Substitutions in an antibody Fv designed against a CIP111-like protein

The target was a CIP111-like protein from Pentapetalae, with the sequence: MASRASVELHTLIYFRNQPIDTEARIVKIRSNGFIVFVPKYGIEGPVYLTTRAEKGSGEWRVDEQQQKIIKMDNNSLSYSVLQAVRIHMEVVERQPNRPKLQLTLIT

The starting Fv, with heavy (H:) and light (L:) chains each numbered sequentially, was: VH: QVQLQESGPGLVAPSQSLSITCTVSGFSLTSYIVNWVRQPPGKGLEWLGMISPYGSTSYNSALKSRLSISKDNSKSQVFLKMNSLHTDDTARYYCARIGHSALGYWGQGTTVTVSS VL: DIVLTQSPASLSASVGETVTITCRASGNIGNVLAWYQQKQGKSPQLLVYYASNLADGVPSRFSGSGSGTQYSLKINSLQPDDFGSYYCQHSYNYPYTFGGGTKLEIK

Backbone model:
């Protein structure tokens, strides 16, 4: 418990005003994206494939047997567990004094 | 169709500030990193900086004290500002969007001349 | 910052020849290296991304290779339309940097 709180604070201080692009691996598929592991920093976190601003641009479905998420439009796009992706890591503060680490897929 | 187009002042005096606007279409600034690159006449390409979907920035190490990148997502515009201009800042300035972890889409560029 | 050393700085070759341009990085860039072609008075155009993948519409006579700190762009069966400048560039971490460029002239 104490080490988790210390790691989160240290992580936010390290990445504040220092965005980083890095490689990550998909470890779990979610209905709205996936969870990645970032080996360089030992960080795990969610990546979202849809945002509020992009709602309605195309739907994604989960194939649980193949462990992938698939876009439902005419030009299918998919992401699978164990797939390497590049992500952008940055600290965002959507609420005052509530910073968090945001992971964004680089497409 | 992804498009980027730069618009700048053309001629600027030394010690003044440069402001360039990149207007984009065919994609959302909330989803893609946009980069700025310049090229002095007869010379190579120089990366200036980037702005992320959520507004984080990173800059060329040698120029960062003079650079500022911002954007207006609702207007689909990215802005480059450079202060304290020198004649060495004469260049063609490009904005470019990330694609495949590379600069996949480029504007036509706008030429800025810094001269008395 | 990672420095990309590109060689040769200039190159003359005849139509039909095969040429190779090299790019050496001052540190490991994880294959996150791109090659661009720029014709006089035009914007750069992406040729190769992630070291070896051809961008859409790029003729198969172009190929990229390499890993770690050593990368190459090869142009087979050189055509008149291939003259211009070529740049390597990494997007491994910030800041991004370009190589110094190679000017390719057709004899």
């Amino acid at each position: 418990m104490a080490s988790r709180a210390s790691v989160e604070l240290h992580t936010l201080i390290y990445f504040r005003n220092q965005p980083i692009d890095t490689e990550a691996r998909i470890v779990k598929i979610r209905s709205n994206g996936f969870i990645v592991f970032v080996p360089k920093y030992g960080i795990e976190g969610p990546v979202y494939l849809t945002t509020r601003a992009e709602k309605g641009s195309g739907e994604w479905r989960v194939d649980e047997q193949q462990q992938k998420i698939i876009k439902m439009d005419n030009n299918s796009l998919s992401y699978s567990v164990l797939q390497a992706v590049r992500i952008h890591m940055e600290v965002v503060e959507r609420q005052p004094n509530r910073p968090k680490l945001q992971l964004t897929l680089i497409t | 169709q992804v498009q980027l187009q730069e618009s700048g002042p053309g001629l600027v005096a030394p010690s003044q500030s440069l402001s360039i606007t990149c207007t984009v279409s065919g994609f959302s600034l909330t989803s893609y990193i946009v980069n700025w690159v310049r090229q002095p006449p007869g010379k190579g390409l120089e990366w200036l900086g980037m702005i992320s979907p959520y507004g984080s920035t990173s800059y060329n190490s040698a120029l960062k004290s003079r650079l500022s990148i911002s954007k207006d997502n609702s207007k689909s515009q990215v802005f480059l500002k450079m202060n304290s201009l020198h004649t060495d800042d004469t260049a063609r300035y490009y904005c470019a969007r990330i694609g495949h972890s590379a600069l996949g889409y480029w504007g036509q560029g706008t030429t800025v001349t810094v001269s008395s | 910052d990672i420095v990309l050393t590109q060689s040769p700085a200039s190159l003359s070759a005849s139509v039909g020849e095969t040429v190779t341009i090299t790019c050496r990085a001052s540190g490991n860039i994880g294959n996150v290296l791109a090659w661009y072609q720029q014709k006089q008075g035009k914007s750069p155009q992406l040729l190769v991304y992630y070291a070896s993948n051809l961008a859409d519409g790029v003729p198969s006579r172009f190929s990229g290779s390499g890993s770690g700190t050593q990368y190459s762009l090869k142009i087979n069966s050189l055509q008149p339309d291939d003259f211009g400048s070529y740049y390597c560039q990494h997007s491994y971490n910030y800041p991004y940097t370009f190589g110094g460029g190679t000017k390719l002239e057709i004899k």

All structures and binding outcomes described here were computed, not measured.

The first variant carried L:S91D in CDR-L3, where the serine backbone hydrogen-bonded to target R86. The substitution was predicted to be strongly deleterious, and the starting design remained the incumbent. No reliable pose was obtained. Although aspartate can pair with arginine, the original bond came from the backbone, and the added charge may have been poorly placed to reach R86.

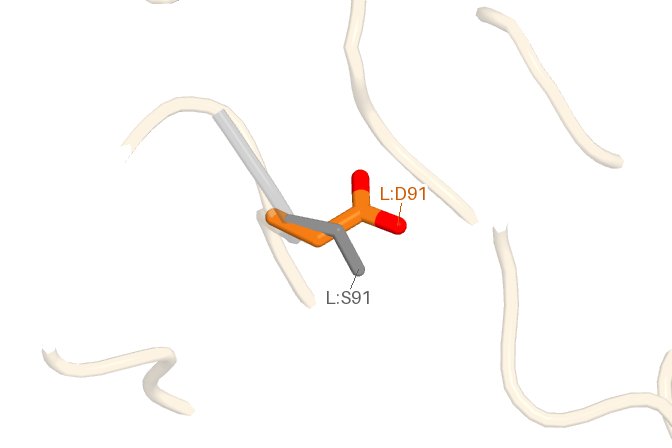
L:S91D overlaid on the earlier pose, with no target residue near enough to draw; close-ups show old side chains in gray, new ones in orange and target residues in blue. Only one of the repeated predictions is pictured each time, with dashes for its possible hydrogen bonds; the discussion ignores those that don't recur across predictions.

H:S31G removed a CDR-H1 side chain that only grazed target E54. This was predicted to be beneficial, and the variant became the incumbent. The glycine lightly touched target T104, and H:Y54 gained a backbone hydrogen bond to target E90. Added flexibility may have let the neighboring loops settle against the target.

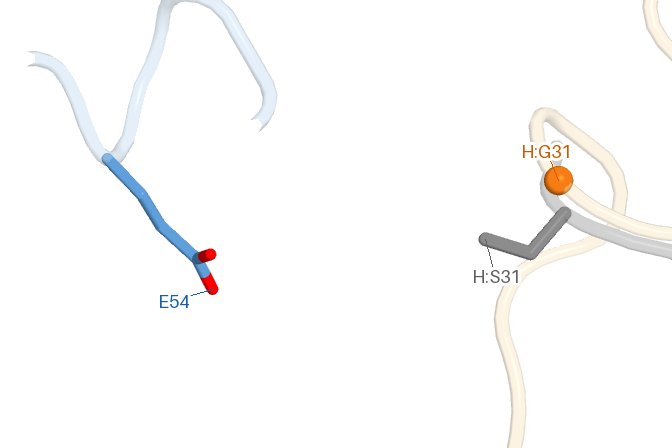
H:S31G with target E54.

In CDR-H3, H:I98T replaced an isoleucine in marginal contact with target I106. The predicted effect was neutral, so the incumbent was kept. The threonine was just as marginal, now beside target T107, suggesting that this position contributed little directly.

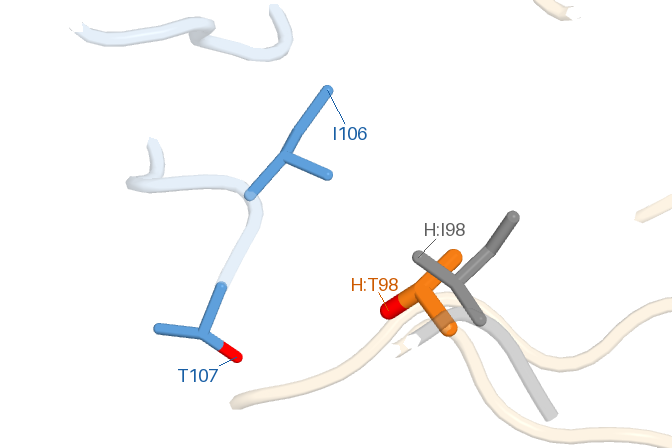
H:I98T with target I106 and T107.

H:S56R and L:Y94R were introduced together. H:S56, in CDR-H2, packed against target P19 and E90 and hydrogen-bonded to E90 through both backbone and side chain. L:Y94, in CDR-L3, lay against target P19, I20, D21 and H88 and hydrogen-bonded to D21. The pair was predicted to weaken binding greatly and was discarded. The complex could not be modelled with confidence. Both arginines had acidic partners available, but their long side chains may have fitted poorly, and this variant could not separate their effects.

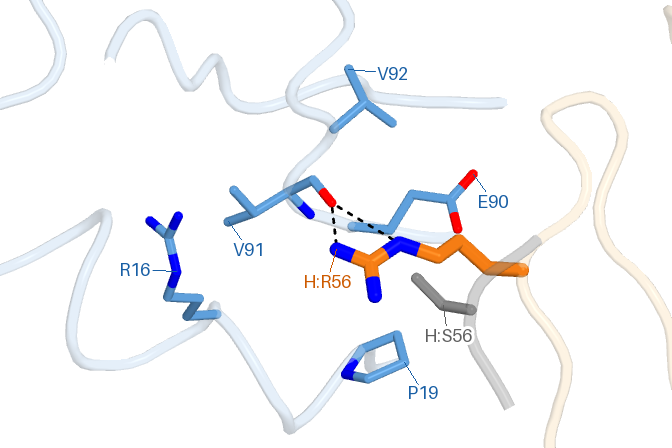
H:S56R with target R16, P19, E90, V91 and V92.

The next variant combined L:Y94M and L:Y96H, replacing the CDR-L3 tyrosines that hydrogen-bonded to target D21, the first of which also covered P19, I20 and H88. It was predicted to be highly deleterious and was not retained. No dependable pose emerged. Methionine offers no hydroxyl and histidine has a shorter reach than tyrosine, so D21 plausibly lost its partners.

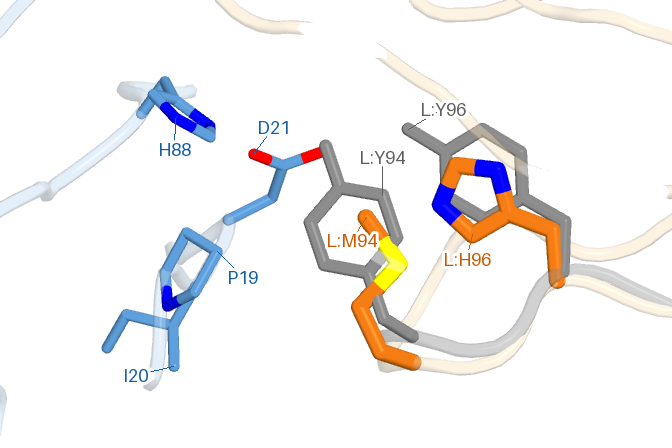
L:Y94M and L:Y96H overlaid on the earlier pose, with target P19, I20, D21 and H88.

H:P53D and H:S56W both altered CDR-H2, where the proline brushed target E90 and T104 and the serine bonded to E90 while resting on P19. Together they were predicted to weaken binding severely, leaving the incumbent in place. The binding mode was unresolved. An acid near E90, loss of proline's rigidity or the bulk of tryptophan could each have contributed.

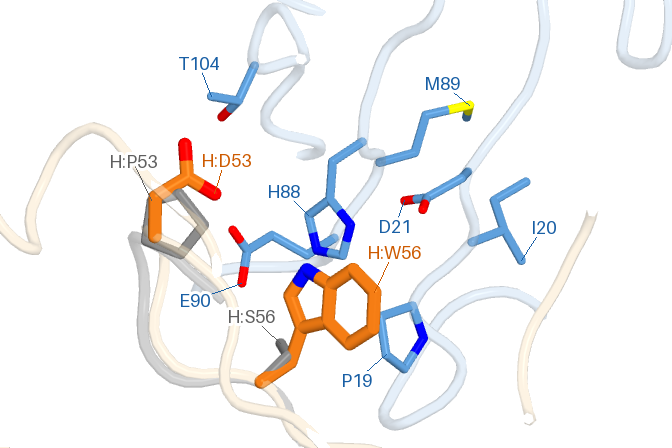
H:P53D and H:S56W overlaid on the earlier pose, with target residues including P19, H88, E90 and T104.

H:G99L added a side chain at a CDR-H3 position that had no persistent contact with the target. It was predicted to be neutral and was not adopted. The leucine only skimmed target T107, apparently finding room but little surface to bury.

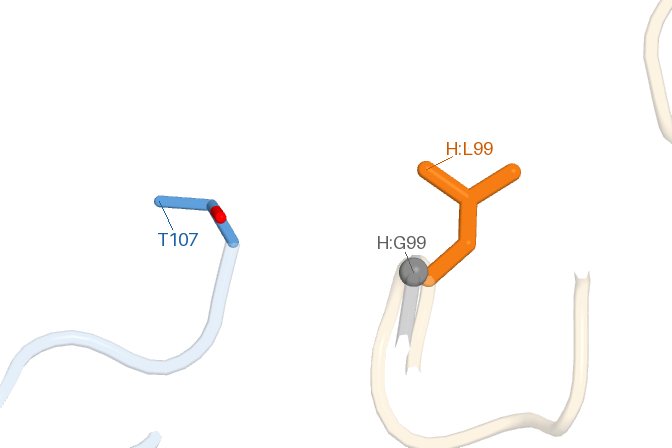
H:G99L with target T107.

H:Y54N exchanged a CDR-H2 tyrosine that packed against target E90, V92, R94 and Q102 and bonded to E90 through its backbone. Binding was predicted to weaken sharply, and the incumbent stood. The variant had no well-defined pose. Asparagine could in principle keep the backbone bond, so the likelier loss was the broad ring lying across V92 and its neighbors.

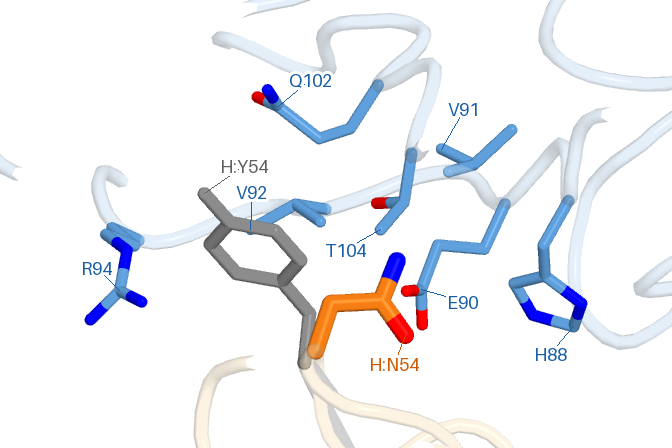
H:Y54N overlaid on the earlier pose, with target residues including E90, V92, R94 and Q102.

H:Y32E in CDR-H1 was then paired with H:G99L. The tyrosine made only slight contact with target T107, and the glycine had no steady contact. The combination was predicted to strengthen binding, and both substitutions entered the incumbent. Each new residue merely grazed T107, but contacts shifted elsewhere: H:S52 switched its hydrogen bond from target E90 to H88, H:P53 packed against target T104, and H:H100 gained a hydrogen bond to the T107 backbone. Since H:G99L alone had been neutral, H:Y32E probably mattered, alone or with the leucine, perhaps by reseating the heavy-chain loops.

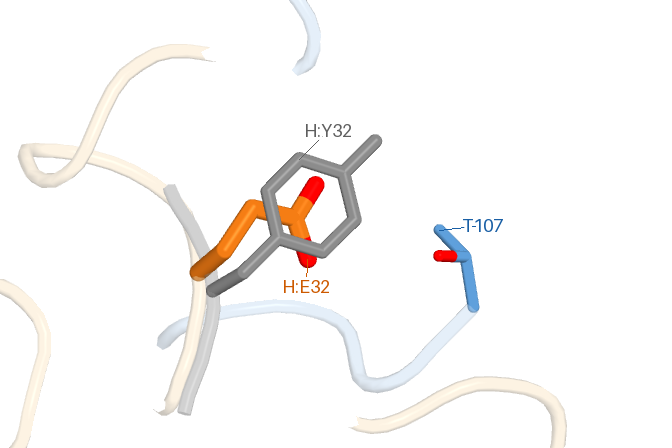
H:Y32E with target T107.

H:Y54D revisited the tyrosine that now lay against target E90, V92 and Q102, with its backbone still bonded to E90. The substitution was predicted to be strongly deleterious and was dropped. No credible pose was found. As with asparagine, the aromatic surface was gone, and repulsion from E90 may have added to the cost.

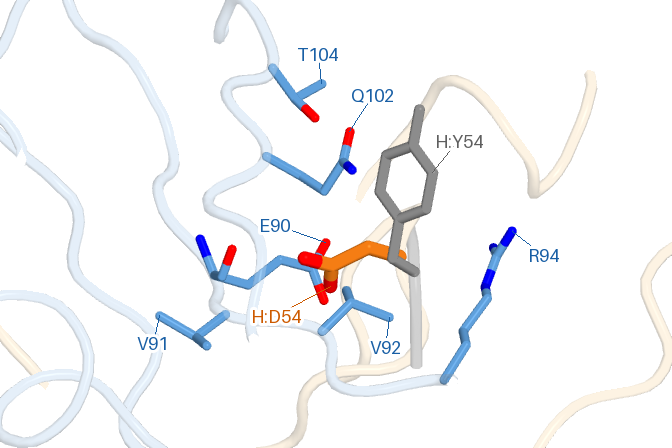
H:Y54D overlaid on the earlier pose, with target residues including E90, V92 and Q102.

H:S56K, made alone, replaced the serine that packed against target P19 and E90 and hydrogen-bonded to E90. It was predicted to weaken binding substantially, so the serine stayed. The lysine still packed against both residues but formed neither a hydrogen bond nor a salt bridge with E90. The hydrogen bond from H:S52 moved from target H88 back to E90, and L:Y94 lost its packing on H88. In this background, the longer side chain appeared to disturb the surrounding network without making use of its charge.

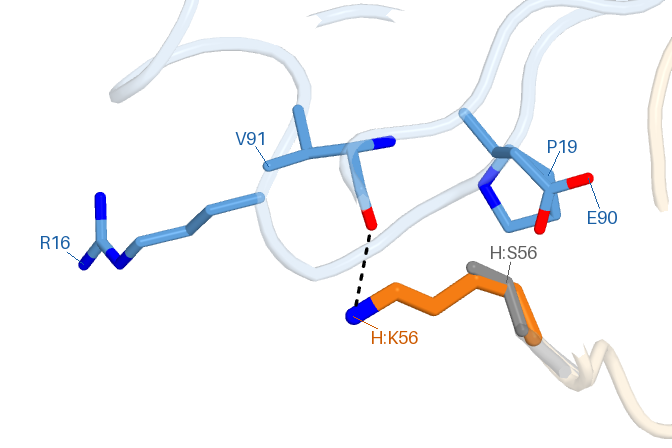
H:S56K with target R16, P19, E90 and V91.

H:T57A was combined with L:V32L. The CDR-H2 threonine lightly touched target N17 and P19, while the CDR-L1 valine packed against target R86. This variant was predicted to be markedly deleterious and was set aside. Its pose was uncertain. Leucine may have crowded R86, or the threonine may have supported its loop, but neither substitution was tested alone.

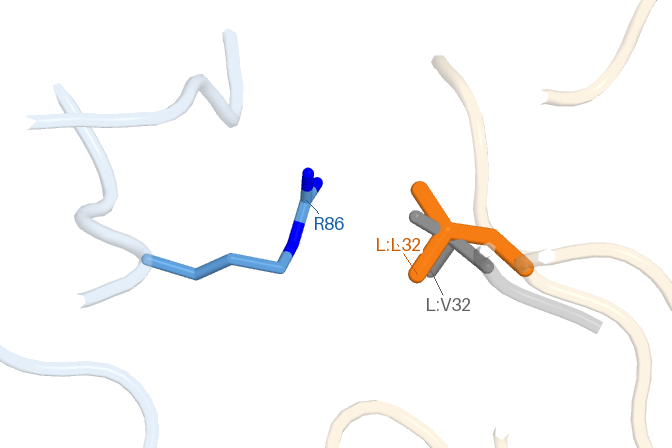
L:V32L with target R86.

L:Y94D replaced the tyrosine that, in this incumbent, packed against target P19, D21 and H88 and hydrogen-bonded to the latter two. A large weakening of binding was predicted, and the tyrosine was kept. The variant could not be placed reliably on the target. Aspartate removed the ring and would have put a negative charge near D21, both likely to be costly.

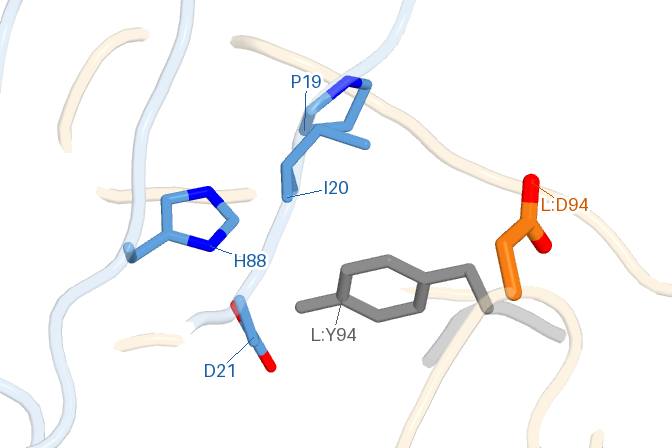
L:Y94D overlaid on the earlier pose, with target P19, I20, D21 and H88.

H:S52G removed a CDR-H2 side chain that packed against and hydrogen-bonded to target H88. The change was predicted to be beneficial and was carried into the incumbent. The glycine made only faint contact with H88 and E90, so the contacts did not explain the gain. One possibility was that the loop sat more comfortably without the serine, whose hydrogen-bond partner had varied between designs.

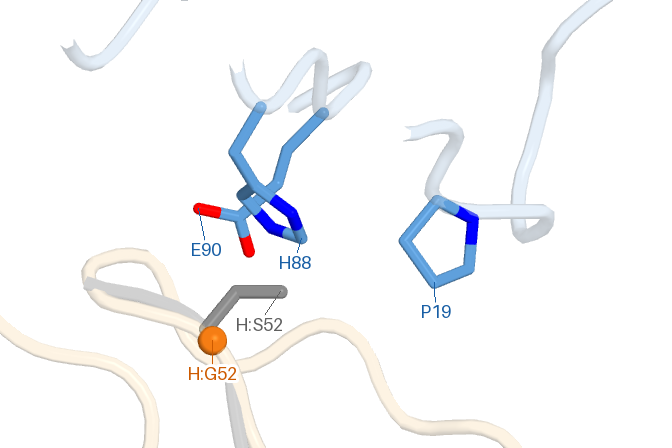
H:S52G with target P19, H88 and E90.

H:L99Y enlarged the CDR-H3 residue that skimmed target T107. The prediction was neutral, and the leucine remained. The tyrosine engaged T107 no more closely, consistent with a peripheral position that tolerated very different sizes.

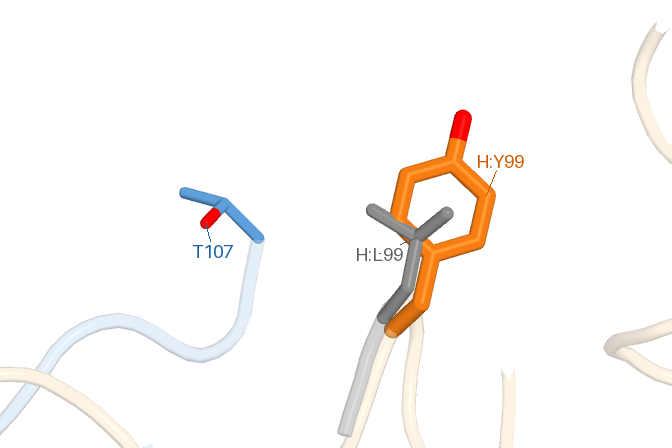
H:L99Y with target T107.

H:G55K and H:S56K placed adjacent lysines in CDR-H2. Both original residues bonded to target E90 through the backbone, and the serine added its side-chain bond and packing against P19 and E90. The pair was predicted to be severely deleterious and was rejected. No trustworthy pose resulted. Glycine can adopt turn geometries that lysine disfavors, so the backbone around E90 may have been distorted, although H:S56K alone had also been costly in an earlier background.

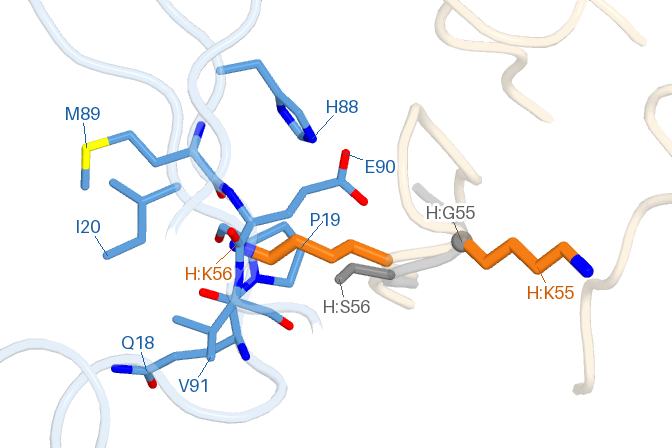
H:G55K and H:S56K overlaid on the earlier pose, with target residues including P19, H88, E90 and V91.

L:Y94R was next made on its own, replacing the tyrosine that covered target P19, D21 and H88 and hydrogen-bonded to D21. It was predicted to weaken binding greatly, and the incumbent was unchanged. The arginine nevertheless formed a salt bridge with D21, hydrogen-bonded to H88 and the P19 backbone, and packed against I20. These polar contacts evidently did not make up for the ring's packing on P19 and H88, a loss that could also account for the results with methionine and aspartate.

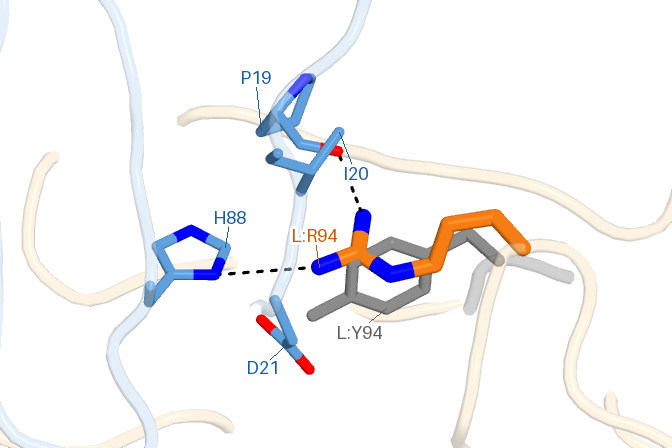
L:Y94R with target P19, I20, D21 and H88.

H:S56K was also combined with L:S91Q. H:S56 held its packing on target P19 and E90 and its hydrogen bonds to E90, while L:S91 by now only brushed target R86. The variant was predicted to be neutral and did not displace the incumbent. This time the lysine kept the packing and the backbone bond to E90, and also bonded to the backbone of target V91. The glutamine backbone bonded to R86, so this uncharged residue seemed better tolerated than aspartate had been. Either L:S91Q or the intervening H:S52G might have offset the earlier cost of the lysine.

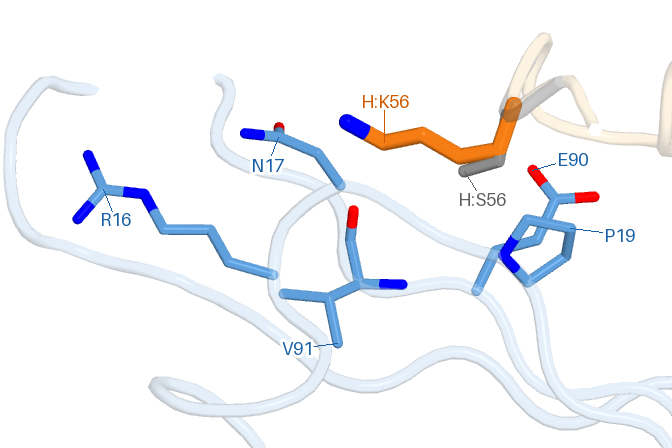
H:S56K with target R16, N17, P19, E90 and V91.

The best design carried H:S31G, H:Y32E, H:S52G and H:G99L. It had a confidently modelled interface and was predicted to bind far more strongly than the starting Fv. Its sequence was: VH: QVQLQESGPGLVAPSQSLSITCTVSGFSLTGEIVNWVRQPPGKGLEWLGMIGPYGSTSYNSALKSRLSISKDNSKSQVFLKMNSLHTDDTARYYCARILHSALGYWGQGTTVTVSS VL: DIVLTQSPASLSASVGETVTITCRASGNIGNVLAWYQQKQGKSPQLLVYYASNLADGVPSRFSGSGSGTQYSLKINSLQPDDFGSYYCQHSYNYPYTFGGGTKLEIK

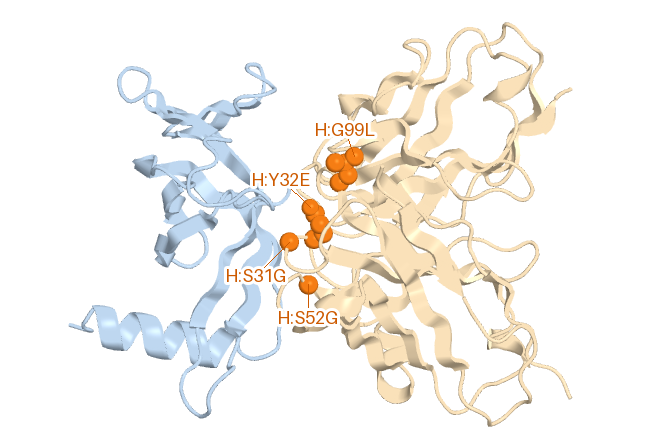
The final complex, with the target in pale blue, the binder in pale orange and side chains that differ from the start as orange spheres.

Overall, the predictions favored keeping the main contacts on the target's strands intact. Target E90 was best served by the backbones of H:Y54, H:G55 and H:S56, together with the serine's small hydroxyl side chain. Aromatic rings were favored at H:Y54, against target V92 and Q102, and at L:Y94, against target P19 and H88, with L:Y94 and L:Y96 both hydrogen-bonding to target D21. Target R86 was held by L:V32, L:Y50, H:S101 and the L:Y92 backbone. H:I33 on target H88, H:P53 on T104 and H:H100 on T107 completed the interface, although none of these was varied alone.

The predicted gains came from the margins of these contacts: glycine at H:31 and H:52, and glutamate at H:32 alongside leucine at H:99. H:98 and H:99 tolerated the substitutions tried. The predictions disfavored removing the ring at H:54 or L:94, placing aspartate at L:91 and, in most backgrounds, enlarging H:56. Matching the target's charged residues with opposite charges never produced a predicted gain, even when a salt bridge formed.